Client: The target is a DUF1573 domain-containing protein from unclassified Alistipes, possibly just one domain of it: MKTVKIACSLLGIAGVCLGWPGCGNGAASASPEIETDTLIDLGKFPISRDTVFNVVYRNAGTEPLQIDRIETTCGCLSVVSLRPRPLAPGDTASVRLRVHPVVPGYFEQEADLIAEGYDLPVRISVKGFGQNK

The starting minibinder is: QQKFKSFEEFMRYMEELLKGNPLKDFVMQMMRENYEKFKKVPSKKAYEDFTDDVGEEFHELIKKNRKHRRILYKAHQAFMHFLAQEFKRRRQQ

Here is the predicted structure of the unmutated complex.
């Protein structure tokens, strides 16, 4: 009987979902394809002076990569230098960061790499242990 | 950069900051015990050693309680800023 095929025509309404599921995976464009350490452990560091370090990253995508800015969770972590030009696919670069003097003890802050054309940042956690010594 | 007139005022702030957190009573008791130790710190060198020790204590707490790390870091930072303010006051007396 063809009644099941009419129900299969209602399953053609599920064909409306076909476009939707494929479109719903647009999350793949939400953040850039960057190869980097997402956790930087500075270990023990002195709190009496700035600590400067580099974060190396690679453009693992197929498009030129421009990091527009880096946003941090406090002024105690800041950007020293950032590449001003787009990074070609497959190439590597570095960003130089600074930890300003903090109180002694545990330190954990985030740096968000904000790339041109992407909605979501790449988040890097920076941790360590500040000491008076 | 909050300034507090006393440890009691600081602890009232800490109670509000930690309100609803399951570690509130533990952290506040740890701060009371460390404040009692702080009152007996005799020199700048001893103060530096003491604050490094407090830092180790908070580090271990955060390691054991990773899902609370952000609030525990805030509490630690606030406590260390308070102790620095109190130590400076002591020197000026």

Where do they meet?

Consultant: Binder helices 3 and 4 face the target's strand residues K44, Y106 to E110, F129 and Q131, and its loop residues V102 to G105, N132 and K133. All structures and binding effects here are computed predictions, not measurements.

Client: With that design as the baseline, what does H59I do?

Consultant: It is expected to hurt. H59, on helix 3, rests against the target's Y106 and F129, and with isoleucine no reliable pose emerges. A branched side chain may fit these aromatics less well than a flat ring.

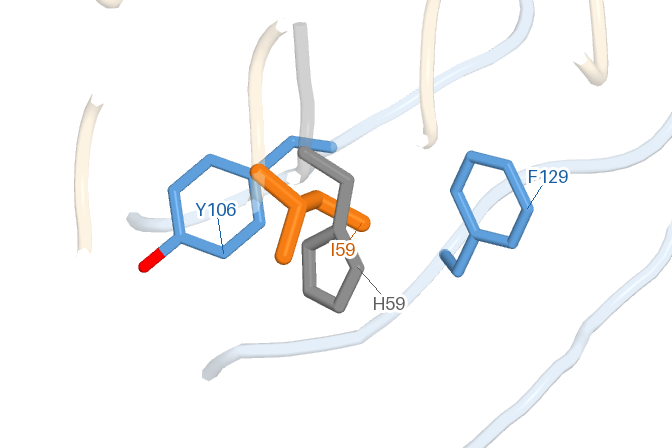
H59I near target Y106 and F129, with the old side chain gray, the new one orange and target residues blue. In every panel, a dashed line is a polar contact in that particular model; the text goes by what most predictions agree on, which may be fewer bonds.

Client: What about G55A, on the same helix?

Consultant: The calculation favors it, so it becomes the baseline. Glycine only grazes the target's G105, Y106 and F129, whereas alanine packs against P104 and F129. Its methyl probably fills a small gap and steadies the helix. Binder R70 also loses an unfavorable approach to target R123.

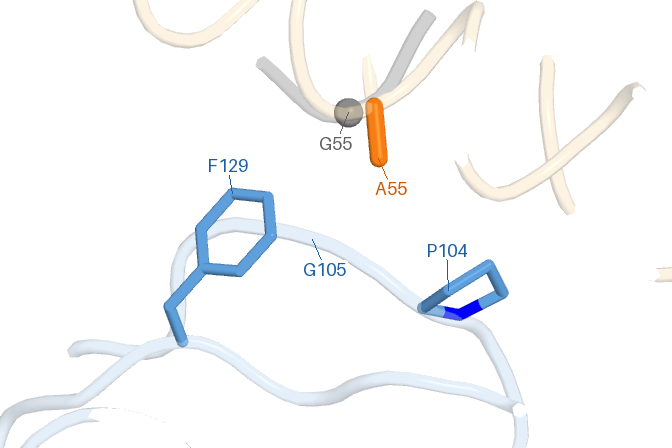
G55A with target P104, G105 and F129.

Client: And D52E together with R70M?

Consultant: That pair is expected to hurt badly. D52, on helix 3, hydrogen-bonds to target N132, while R70, on helix 4, forms salt bridges with target E108 and E110. The variant has no dependable pose. Methionine cannot pair charges, but this variant alone cannot divide the blame.

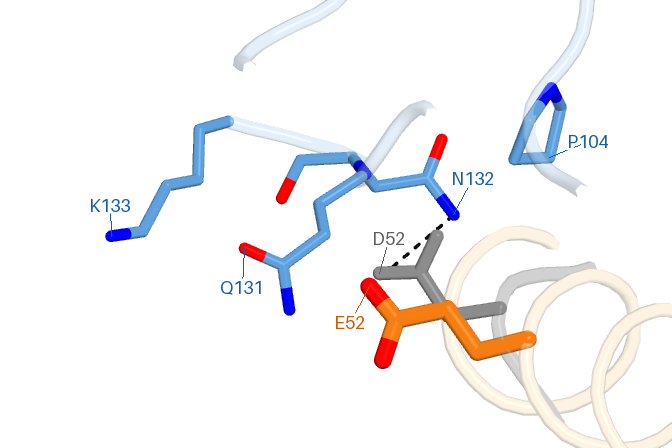
D52E with target P104, Q131, N132 and K133.

Client: How does H76Q fare?

Consultant: It is strongly favored and joins the baseline. On helix 4, histidine hydrogen-bonds to the backbone of target P104. Glutamine bonds to the backbone of Y106 instead and lies against G105 and Y106, so its flexible amide seems better suited to this stretch. Binder R69 also gains packing against Y106 and E108.

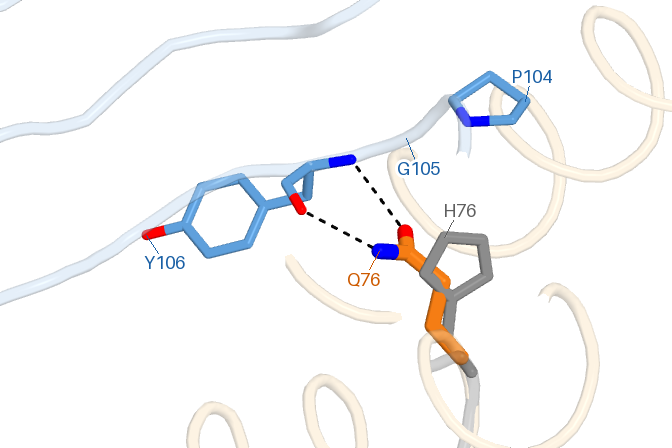
H76Q with target P104, G105 and Y106.

Client: What if D52E comes alone?

Consultant: The calculation disfavors it. Glutamate keeps aspartate's contact with target Q131 and its bond to the N132 backbone, but loses the packing and side-chain bond with N132. Binder R69 loses its new packing too. The charge is unchanged, so the extra length is the likely problem.

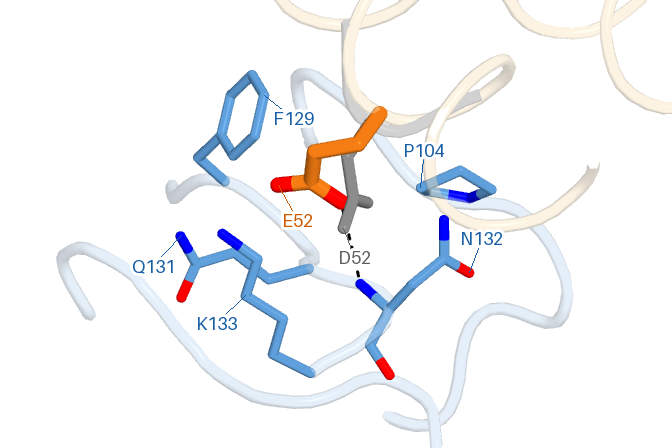
D52E with target P104, F129, Q131, N132 and K133.

Client: How about A55I with R70F?

Consultant: They are heavily disfavored, and the binder finds no convincing placement. Isoleucine may crowd target P104 and F129 where alanine fits, and phenylalanine cannot replace arginine's salt bridges to E108 and E110. Either could be responsible.

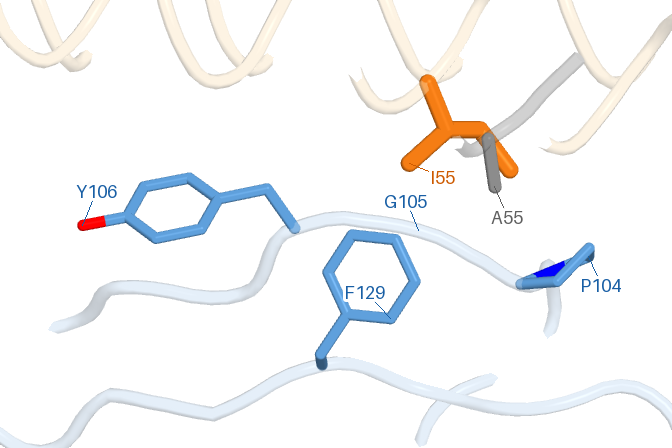
A55I with target P104, G105, Y106 and F129.

Client: And T51V with A55D?

Consultant: These are expected to hurt severely, leaving the pose uncertain. Valine lacks the hydroxyl that lets T51, on helix 3, hydrogen-bond to target N132. Aspartate would put a charge against nonpolar P104 and F129. Both are plausible costs.

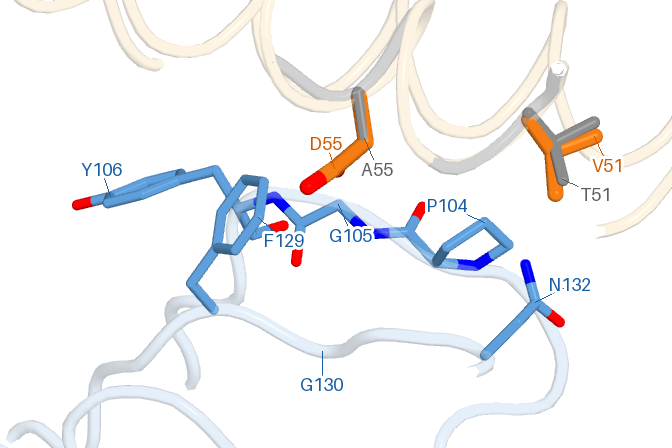
A55D and T51V, overlaid on the earlier design's pose, with target P104, G105, Y106, F129, G130 and N132.

Client: What does R70K do?

Consultant: The calculation is about neutral, so R70 stays. Lysine keeps the salt bridge to target E110 and drops the one to E108. A positive charge near this acidic patch may be enough.

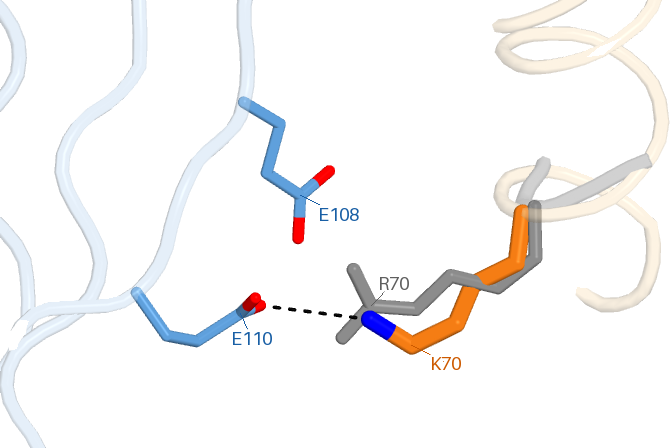
R70K with target E108 and E110.

Client: What about D52Y?

Consultant: It is strongly disfavored, with no trustworthy pose. Aspartate nestles against target Q131 and N132, and a bulky ring probably cannot reproduce its short-range hydrogen bonds to N132.

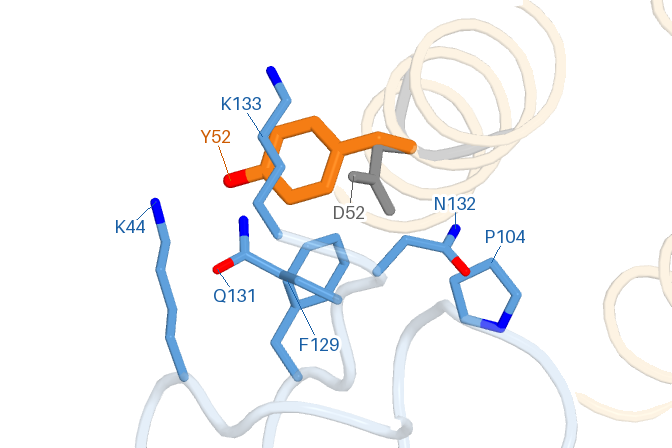
D52Y, overlaid on the earlier design's pose, with target K44, P104, F129, Q131, N132 and K133.

Client: And H59Y with Y73F?

Consultant: Together they are expected to help, and both enter the baseline. H59 by now touches only target F129, while tyrosine reaches Y106 as well. On helix 4, F73 keeps tyrosine's packing against Y106 and F107 but gives up a hydrogen bond to Q109. Broader aromatic contact may explain the gain, though neither edit is assessed alone.

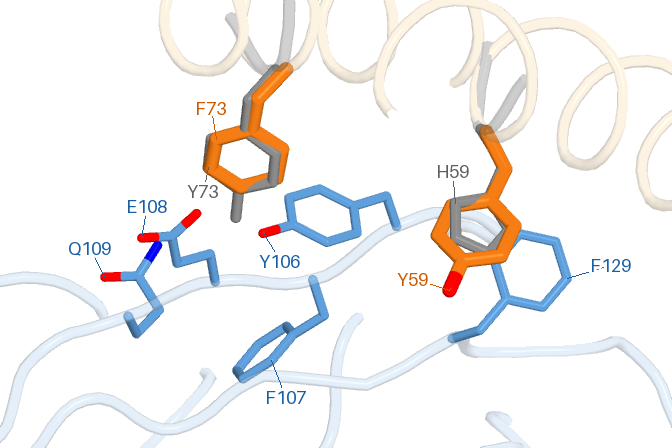
Y73F and H59Y with target Y106, F107, E108, Q109 and F129.

Client: How do A55G and R69F fare?

Consultant: The pair is disfavored. Glycine gives up alanine's packing against target P104 and F129. On helix 4, F69 still touches Y106 and E108 but loses arginine's salt bridge to E108, and binder F73 slips off Y106. New contacts, from binder R66 to E108 and H81 to V102, apparently fail to compensate.

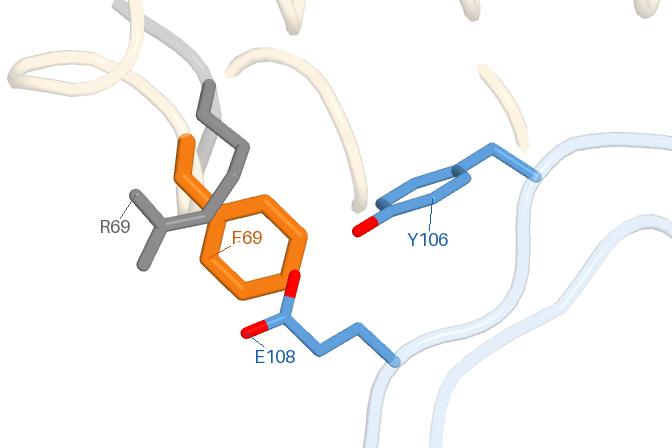
R69F with target Y106 and E108.

Client: What about E57Q?

Consultant: Little change is expected, and the baseline stands. Although it sits on helix 3, neither side chain has lasting contact with the target, so this charge seems dispensable.

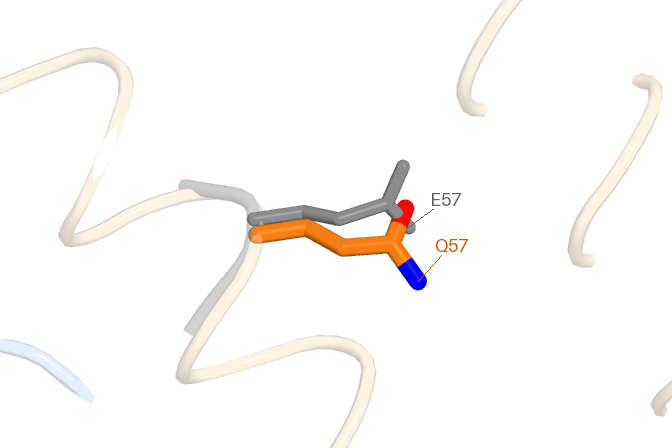
E57Q, with no target residue close enough to draw.

Client: And A55E with Y59K?

Consultant: The calculation disfavors them sharply and yields no reliable pose. Both put charges where the baseline packs against target P104, Y106 and F129. That nonpolar surface probably offers little in return for stripping water from them.

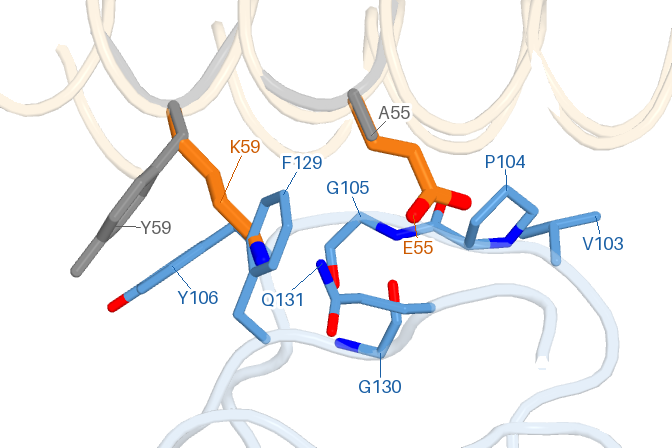
A55E and Y59K, overlaid on the earlier design's pose, with target V103, P104, G105, Y106, F129, G130 and Q131.

Client: What does E48D do?

Consultant: It is expected to make little difference, so E48 remains. Either helix 3 residue touches target N132 and makes a backbone hydrogen bond with it, which may explain why shortening is tolerated.

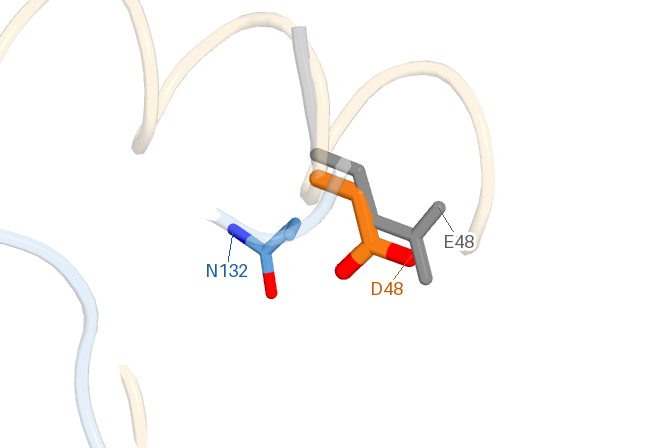
E48D with target N132.

Client: How about E48S with T51I?

Consultant: They are expected to hurt considerably. Serine scarcely reaches target N132, and isoleucine trades threonine's hydrogen bond to N132 for packing against P104. Binder H81 gains contact with V102, while R69 leaves Y106. Loosening the hold on N132 from both positions is the likeliest cause.

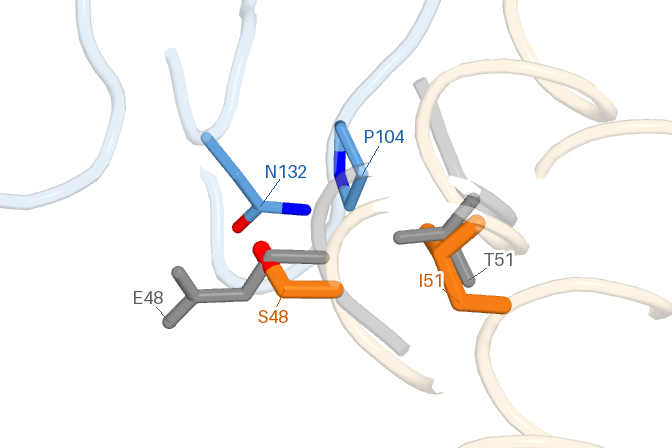
T51I and E48S with target P104 and N132.

Client: And R69W with Q77I, both on helix 4?

Consultant: The calculation strongly disfavors them. Tryptophan still touches target E108 but loses arginine's salt bridge and its packing against Y106, although binder R66 picks up bonds to both. Q77 merely brushes V103 and Y106, and I77 only V103. The contacts point toward position 69 without isolating it.

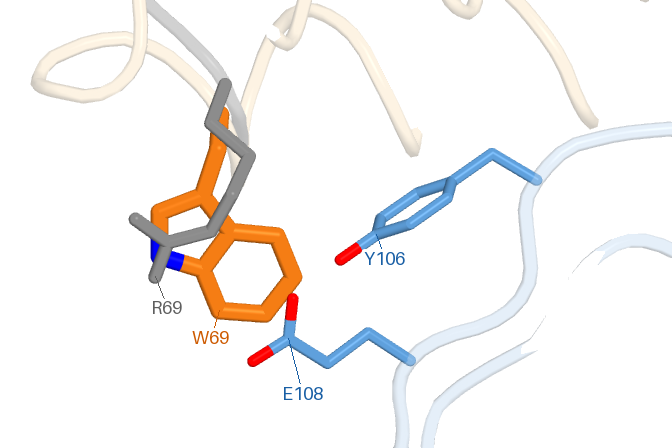
R69W with target Y106 and E108.

Client: What about P42K?

Consultant: The calculation is essentially indifferent, and P42 is kept. Neither proline nor lysine in this binder loop engages the target steadily.

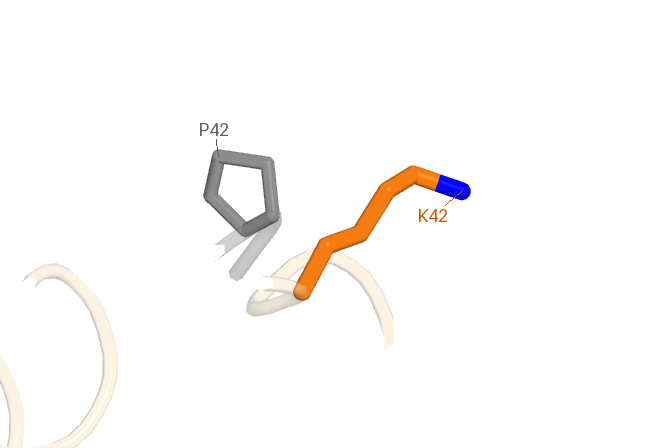
P42K, with no target residue near enough to show.

Client: And K5E?

Consultant: No real shift is expected, so K5 stays. This loop position has no sustained target contact with either charge, which probably explains the tolerance.

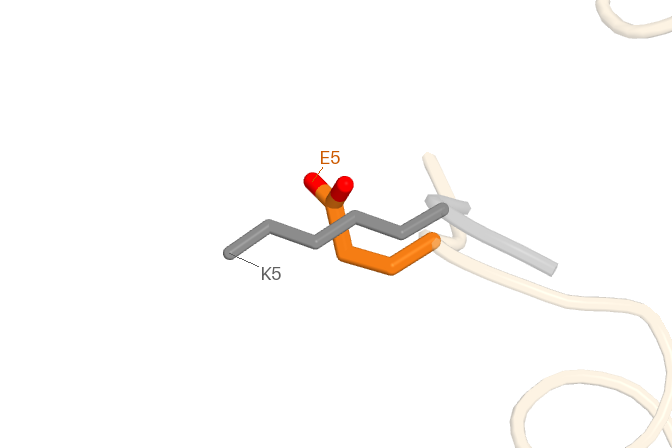
K5E, with no target residue within drawing range.

Client: How do K3R and A84L fare?

Consultant: They are expected to help, and the baseline takes both. Loop position 3 makes no steady target contact before or after. On helix 4, A84 makes none either, but leucine reaches target V103. That added hydrophobic packing is the plausible explanation, though K3R's share is unknown.

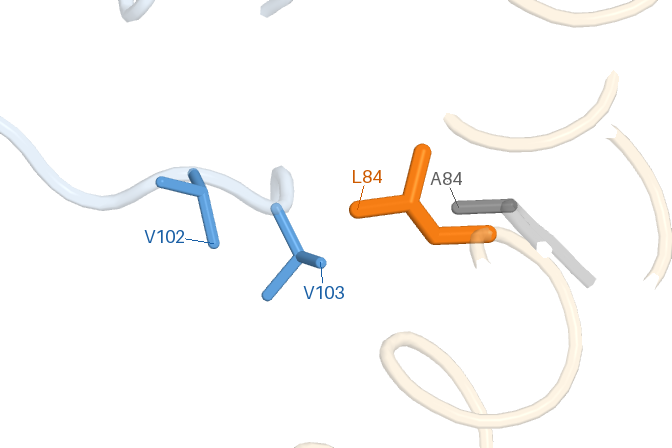
A84L with target V102 and V103.

Client: Which design comes out best?

Consultant: The one carrying K3R, G55A, H59Y, Y73F, H76Q and A84L. The calculation strongly favors it over the start, and its interface is predicted with confidence.

Its sequence is: QQRFKSFEEFMRYMEELLKGNPLKDFVMQMMRENYEKFKKVPSKKAYEDFTDDVAEEFYELIKKNRKHRRILFKAQQAFMHFLLQEFKRRRQQ

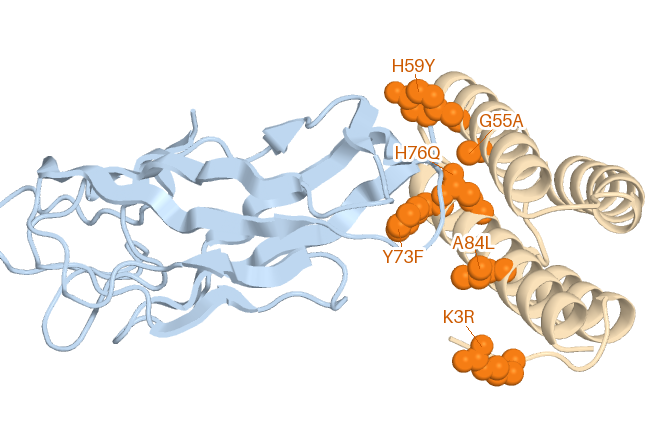
The whole final complex, with the target pale blue, the binder pale orange and side chains that differ from the start as orange spheres.

Client: So what does this target want from a binder?

Consultant: The predictions favor a closely fitted nonpolar center with polar anchors around it. Against target P104, Y106, F107 and F129, that means a small alanine at binder position 55 and aromatic rings at 59 and 73, with I62 alongside. Binder Q76 supplies an amide for the Y106 backbone, while M80, H81 and L84 cover V103.

At one edge, target N132 is best served by a short aspartate at binder position 52, a hydroxyl at 51 and either acidic residue at 48. At the other, target E108 and E110 suit positive side chains: arginine at 69, and arginine or lysine at 70. Binder E56 pairs with target K44 throughout the design's endpoints, though no variant probes it.

The calculation argues against glycine at 55, isoleucine at 59 and longer side chains at 52. On weaker evidence, from paired edits, it also disfavors bulk or charge at 55, lysine at 59, and hydrophobic replacements at 51, 69 and 70. Single edits away from the interface are expected to change little.